# Designing a minibinder against immunity protein Imm1

How can a small helical protein cover exposed hydrophobic side chains while accommodating the acids and arginines around them? That is the problem posed by this site on the Microbacterium immunity protein Imm1. Every structure and binding outcome here is computed, not measured.

Target sequence: MTDEYRSRLRPLLAAESERAADVLQRMADATESRHDIVIEVFLEQDAEGPFTIMARFDGPDHFALDRRFDDERGVFDVVWGETGWEPDVPERPDAWTFDDLEEVLVELAAEWLAPLIPAEPARVRWEVASPDGGTDSIPLEPRRARS

Starting binder: SPNYPRAYLKYLYRRVAEESGSPEDLRYYIADAIENIKATKNPKDKKMLEELLEMMKARLEAVLKAMQ

Modelled complex:
């Protein structure tokens, strides 16, 4: 069950990697010394399957920075199209609660985004979190420049 | 922003109403909320967004008063 959901979702997340990496780099470049970036997973109340992964700034005057990226901070977004969800993400398994789905999504978002976190500026801290703190956050390390 | 999920908008506007000290940011998100409320079909979401709009307006008034 868990393997099927994850196996189906991973390629859909991966398909957005180039756009996500670009946006995350530009958001990182816009930070100042006191800003970090939080990536949050938002489920709709019905918890049927659609969700959104949104990046935001944390730090002084962060709303002003958020506004600069309002059209693109949604690094992954599931919308209703003509024939259903787009992208066609798997439904929440019947045995999972809302909290179970949220926890899996936080884990998968962290797995997906970890290799995409820019190496520079190195001062920026990154994490994947739930909006209300219902799921433990997962810190992400910047890409290492080591070879 | 009219395309953002309603769960995100509720979270965003609550944070703005509770945390912002910037009249410029507050005016921006008040205008954003007015547009998103018009685009919201779900009555419970619409009502919640309307409540958050009023909270942001109250916050703006308080911030402006504190600046006098």
């Amino acid at each position: 069950m868990t393997d099927e959901y994850r196996s189906r979702l991973r390629p859909l997340l991966a398909a957005e990697s180039e756009r996500a990496a670009d946006v995350l780099q530009r958001m990182a470049d816009a930070t100042e010394s006191r800003h970090d970036i939080v990536i949050e997973v938002f489920l709709e109340q019905d918890a049927e399957g659609p969700f959104t992964i949104m990046a935001r700034f944390d730090g002084p005057d962060h709303f002003a920075l958020d506004r600069r990226f309002d059209d693109e901070r949604g690094v992954f977004d599931v919308v209703w199209g003509e024939t259903g969800w787009e992208p066609d993400v798997p439904e929440r398994p019947d045995a999972w609660t809302f909290d179970d789905l949220e926890e899996v999504l936080v884990e998968l978002a962290a797995e997906w985004l970890a290799p995409l976190i820019p190496a520079e500026p190195a001062r920026v801290r990154w994490e994947v979190a739930s909006p209300d703190g219902g799921t433990d956050s997962i810190p992400l390390e910047p890409r290492r420049a080591r070879s | 922003s009219p395309n953002y999920p309603r769960a995100y908008l509720k979270y965003l506007y609550r944070r703005v109403a509770e945390e912002s000290g910037s009249p410029e940011d507050l005016r921006y998100y008040i205008a954003d909320a007015i547009e998103n409320i018009k685009a919201t079909k779900n009555p419970k979401d619409k009502k919640m967004l309307e409540e958050l709009l009023e909270m942001m307006k109250a916050r703006l008034e308080a911030v402006l008063k504190a600046m006098q």

Each candidate mutates the best design so far and is compared with it. Residues belong to the binder unless marked as the target's.

## S1→A + D25→Y + Y28→F + Y29→H

Problem: Terminal S1 grazes target D71. In helix 2, D25 forms a salt bridge with target R67, Y28 hydrogen-bonds to target D70, and Y29 rests against target F63 and R67. Do these mutations push predicted affinity up or down?

Solution: Far down, with no reliable bound structure. Disturbing three helix 2 contacts may be responsible, but no mutation is isolated.

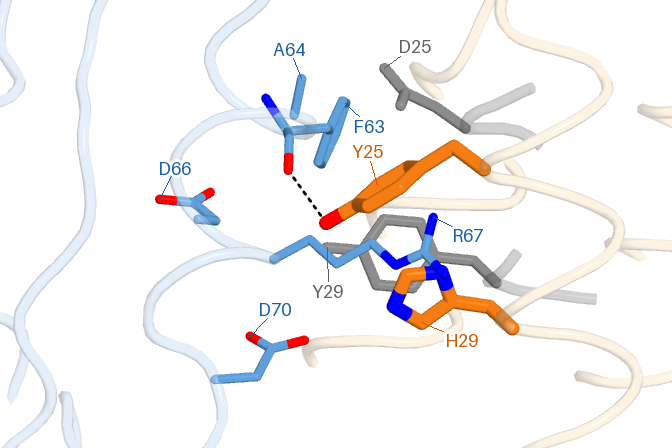
D25→Y and Y29→H near target F63, R67 and D70, with old side chains gray, new ones orange and target residues blue. These views use one predicted model apiece and draw its polar contacts as dashes; the description keeps to bonds found in a majority of the models.

## Y4→M + D25→S

Problem: Loop residue Y4 touches target M54 and D70, while D25 meets target F63, A64 and R67. Would you expect a stronger or weaker binder?

Solution: Neither; predicted binding is comparable, and the start stays. M4 touches only target D70, and S25 hydrogen-bonds to target R67, perhaps standing in for the salt bridge.

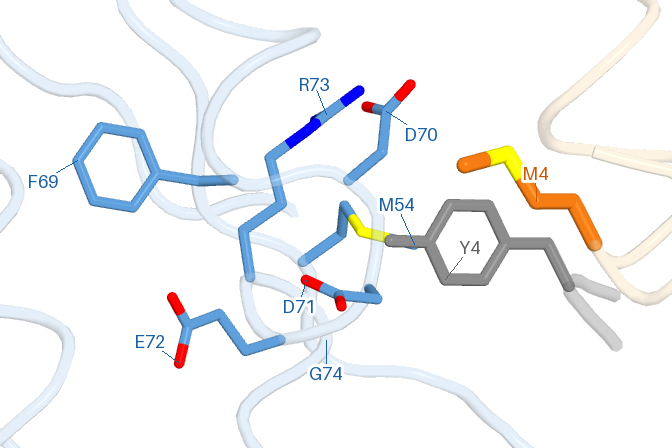
Y4→M near target M54 and D70.

## E19→A + D25→H

Problem: E19 in helix 1 and D25 both lean on target F63, and D25 pairs with target R67. Tell me whether modelled binding gets better or worse.

Solution: Much worse, and the binder's placement is uncertain. Alanine may uncover the target's ring, or histidine may fit poorly beside its arginine.

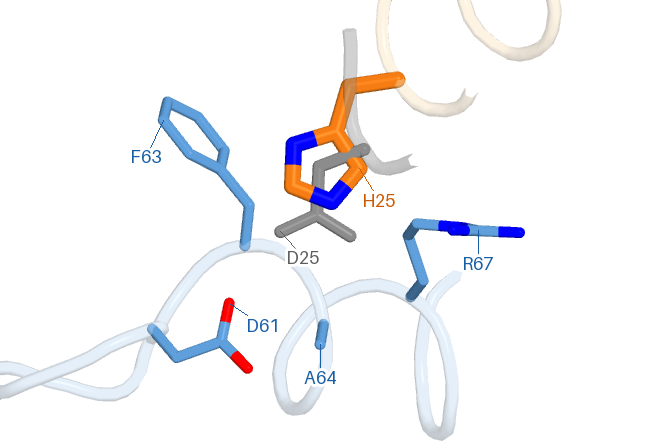
D25→H near target F63, A64 and R67.

## Y4→F + Y29→R

Problem: Y4 contacts target M54 and hydrogen-bonds to the backbone of target D70. Y29 lies against target F63 and R67. What is the net predicted effect?

Solution: A net gain in predicted binding, and both mutations carry forward. F4 makes no steady contact here, while R29 forms a salt bridge with target D70. That pairing plausibly outweighs repulsion from nearby target R73, though neither mutation is tested alone.

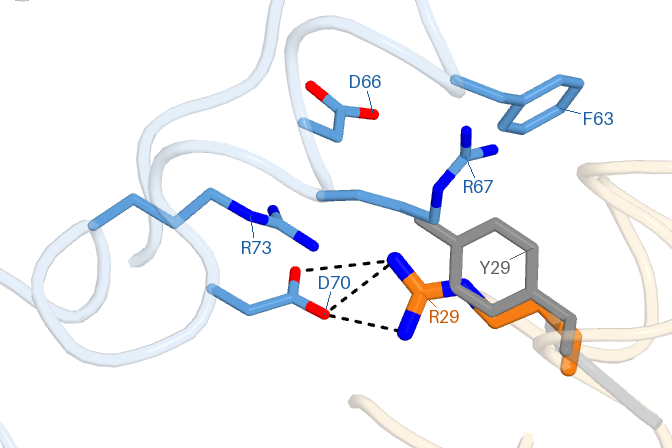
Y29→R near target R67, D70 and R73.

## Y28→N

Problem: Y28 now rests only on target R67. In your opinion, does asparagine move predicted affinity up or down?

Solution: Neither direction, it seems, so Y28 stays. N28 still touches target R67, suggesting a ring is unnecessary. E24 and D25 lose their salt bridges to that arginine, perhaps offset by new packing from L12 and R29.

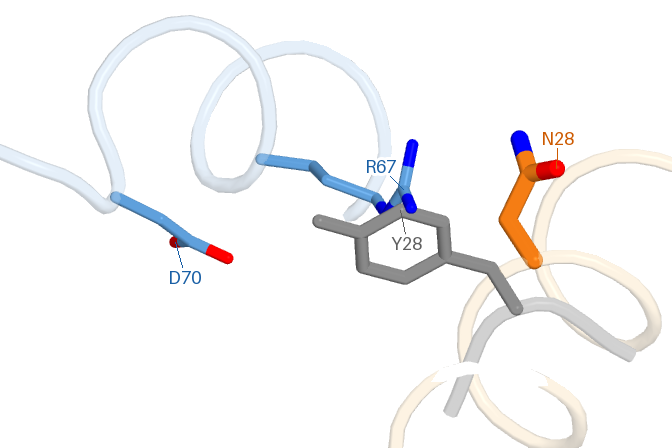
Y28→N near target R67 and D70.

## A7→N + A17→S

Problem: In helix 1, A7 sits against target F42, its backbone hydrogen-bonded to target E44. A17 has no steady target partner. Would you predict stronger or weaker binding?

Solution: Far weaker in the prediction, which yields no dependable complex. Asparagine may crowd the space at position 7, although serine could also destabilize the helix.

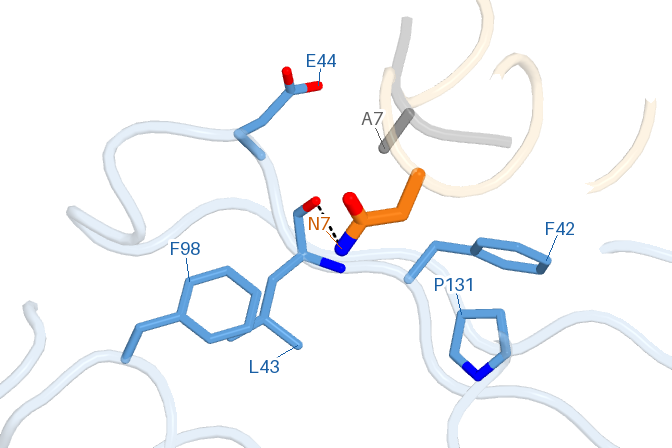
A7→N near target F42 and E44.

## Y8→F + E19→F + E24→F + D25→F

Problem: Y8 in helix 1 covers target F42 and M54, E19 touches target F63, and the helix 2 acids E24 and D25 pair with target R67. Should four phenylalanines bind better or worse?

Solution: Much worse, as modelled, with no trustworthy placement. Removing three acids, two facing an arginine, may spoil the charge match, but individual effects cannot be separated.

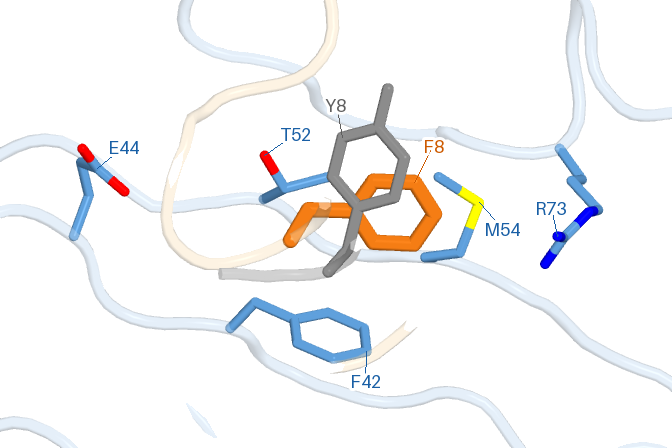
Y8→F near target F42, M54 and R73.

## Y11→V

Problem: Y11 in helix 1 hydrogen-bonds to target E40 and contacts target F42 and P131. What net effect do you expect from valine?

Solution: A predicted gain in binding, and V11 is kept. It retains contact with target F42 and P131, while R15 gains a salt bridge to target E40 and a hydrogen bond to the backbone of target P131. The smaller side chain probably lets the arginine reach that acid.

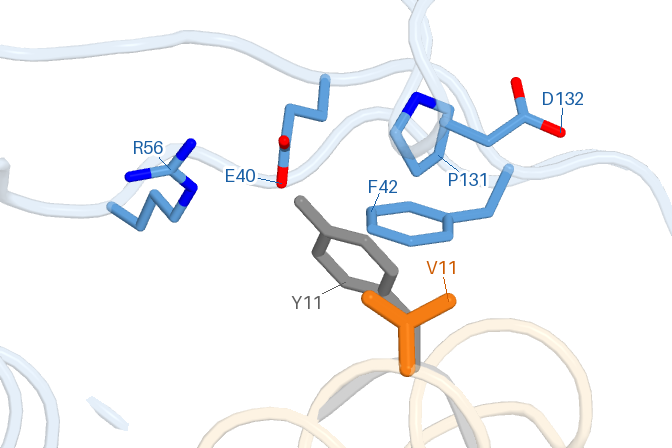
Y11→V near target E40, F42 and P131.

## Y8→D + E19→P

Problem: Y8 covers target F42 and M54 and hydrogen-bonds to target R73, while E19 touches target F63. Does computed affinity go up or down?

Solution: Sharply down, leaving no credible bound model. Aspartate would put charge against a hydrophobic patch, and proline could disrupt helix 1; either might suffice.

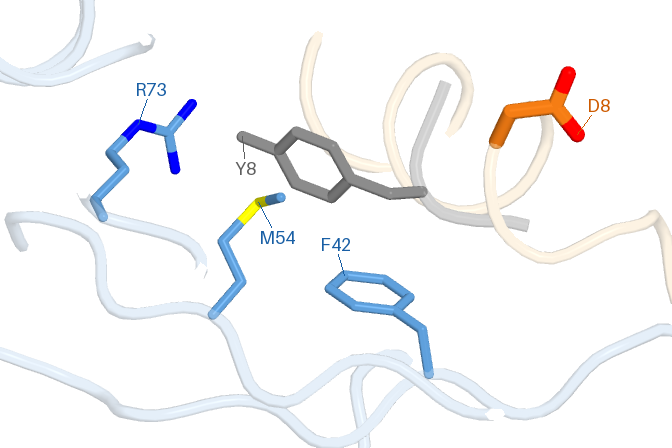
Y8→D near target F42, M54 and R73.

## F4→L + L52→I

Problem: In the best design so far, F4 lies against target M54 and D70. L52 in helix 3 has no steady target contact. Would you call this candidate stronger or weaker?

Solution: Neither; modelled binding is comparable, and neither mutation is kept. L4 only brushes target M54, and I52 stays out of contact, suggesting the ring at position 4 contributes little.

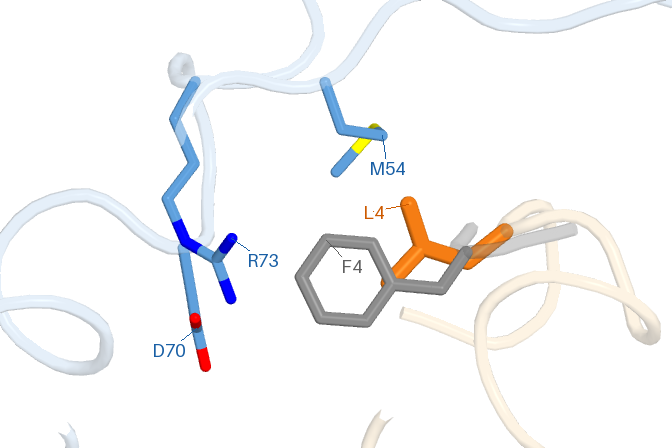
F4→L near target M54 and D70.

## R15→W

Problem: R15 in helix 1 pairs with target E40, touches target F63 and hydrogen-bonds to target P131, but sits near the positive target R56. Tell me whether tryptophan leaves predicted binding better or worse.

Solution: Far worse, with no reliable docking. Tryptophan cannot form the salt bridge and may be too bulky, costs that presumably exceed any relief from repulsion.

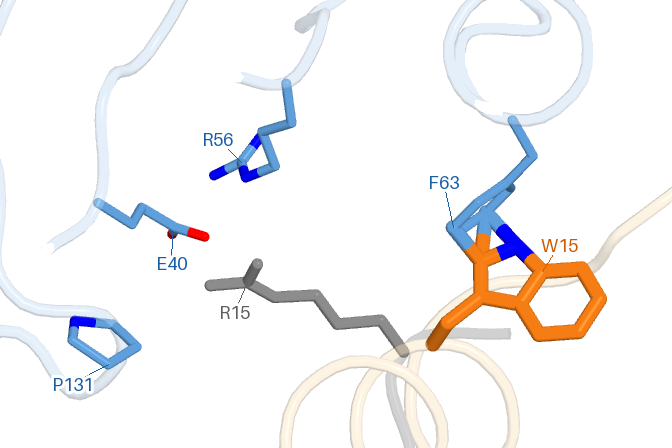
R15→W near target E40, R56, F63 and P131.

## P5→H + Y8→L

Problem: Loop residue P5 rests on target T52, and Y8 meets target F42, M54 and R73. What is the net effect on computed binding?

Solution: A large predicted loss, with the interface unresolved. Leucine may cover the patch less well than a flat ring, or losing proline may loosen the loop.

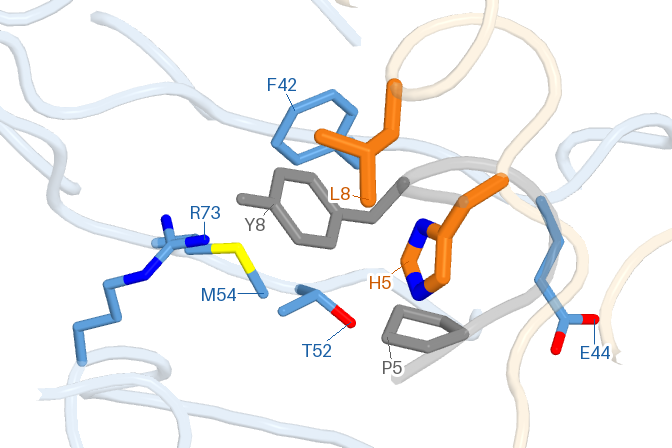
P5→H and Y8→L near target F42, T52 and M54.

## P2→R

Problem: Near the N-terminus, P2 just grazes target D70 and D71. Does arginine push predicted affinity up or down?

Solution: Neither direction, apparently, and P2 stays. R2 finds no steady partner despite the nearby acids, perhaps because the chain end is mobile.

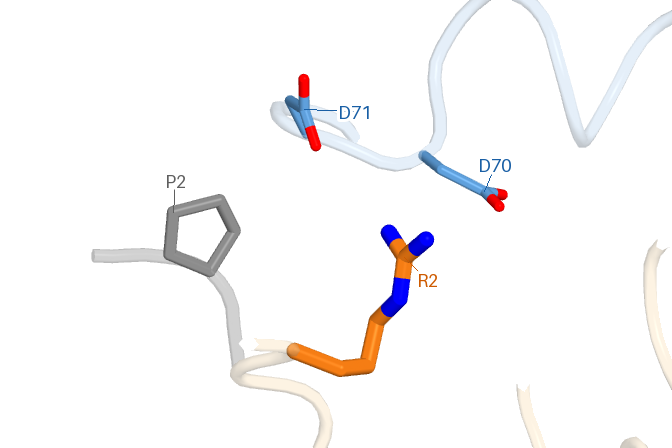
P2→R near target D70 and D71, with the old binder laid onto the new pose.

## R6→M + Y8→F + Y28→H + A39→K

Problem: R6 in helix 1 pairs with target E44, Y8 meets target F42, M54 and R73, and Y28 touches target R67. A39 in helix 2 has no steady target contact. Would you expect a stronger or weaker binder?

Solution: Stronger, by prediction, and all four carry forward. M6 hydrogen-bonds to target E44 through its backbone, F8 keeps the hydrophobic contacts without the bond to target R73, and K39 remains unengaged. H28 touches target R67, and D25 and R29 gain packing there. Closer fit around that arginine may help, but no single mutation can be credited.

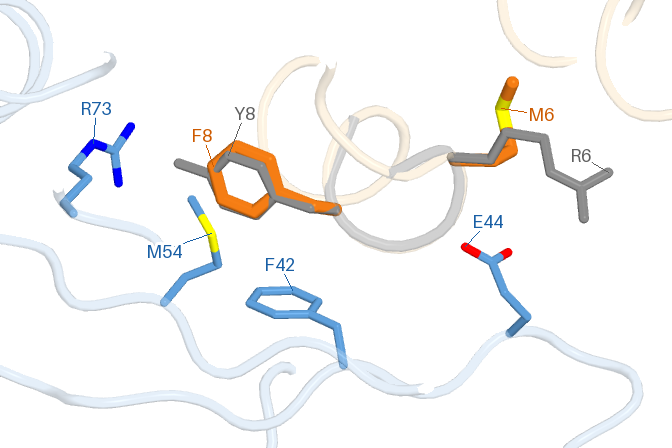
R6→M and Y8→F near target F42, E44 and M54.

## F8→L + R15→Q

Problem: F8 covers target F42 and M54, while R15 engages target E40, F63 and P131. Is modelled binding better or worse after these mutations?

Solution: Much worse, without a convincing bound arrangement. Losing the ring and the charge may both hurt, consistent with earlier candidates at these positions.

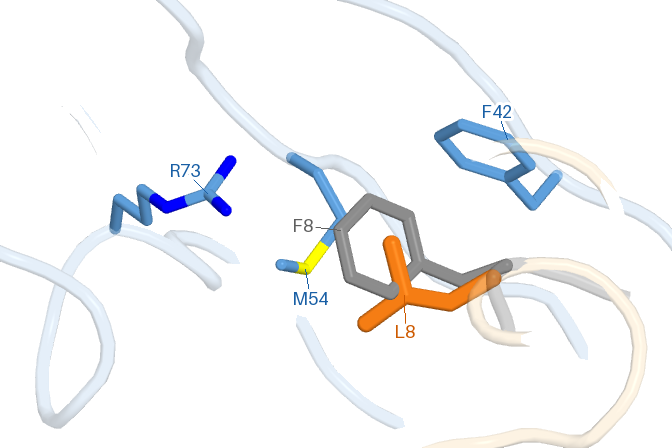
F8→L near target F42 and M54, with the candidate laid onto the earlier design's pose.

## A7→H + F8→M + R15→Y + D25→F

Problem: A7 sits against target E44, F8 covers target F42 and M54, and R15 and D25 pair with target E40 and R67, respectively. What net effect would you predict?

Solution: A large loss in predicted binding, and no dependable structure. Crowding at position 7, the missing ring at 8 and two lost salt bridges could each contribute.

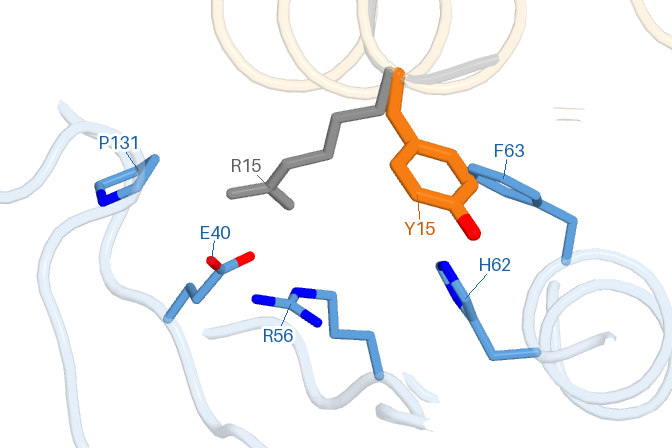
R15→Y near target E40, R56 and F63, with the candidate laid onto the earlier design's pose.

## The best design overall

The best design carries Y4→F + R6→M + Y8→F + Y11→V + Y28→H + Y29→R + A39→K. It is predicted to bind far better than the start, and its interface is modelled with confidence.

Final binder: SPNFPMAFLKVLYRRVAEESGSPEDLRHRIADAIENIKKTKNPKDKKMLEELLEMMKARLEAVLKAMQ

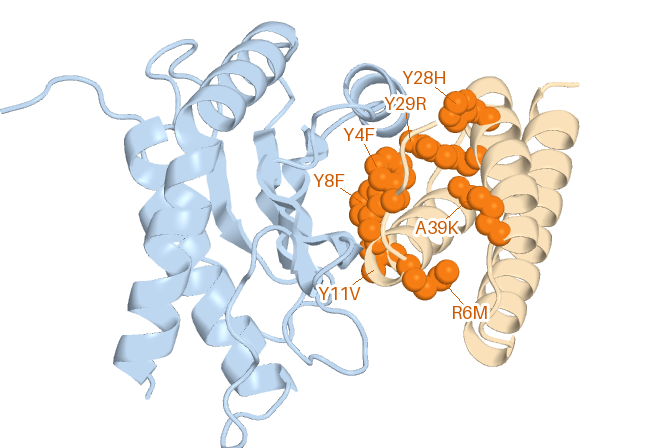
The final complex, with the target pale blue, the binder pale orange and side chains that differ from the start as orange spheres.

## What this target wants from a binder

On helix 1, the predictions favor an aromatic ring at position 8 over target F42 and M54, with no need for a hydroxyl. They also favor a compact hydrophobic residue at 11 and arginine at 15, reaching target E40. Single mutations support these last two most directly. V16, E19 and S20 help cover target F63.

On helix 2, the favored design has acids at 24 and 25 facing target R67, and arginine at 29 facing target D70, although serine at 25 appears tolerable. Positions 2, 4 and 28 accept some variation.

The predictions argue against replacing R15. Less certainly, since those mutations come in combinations, they argue against nonaromatic residues at 8, larger side chains at 7, rings at 25 and replacing E19.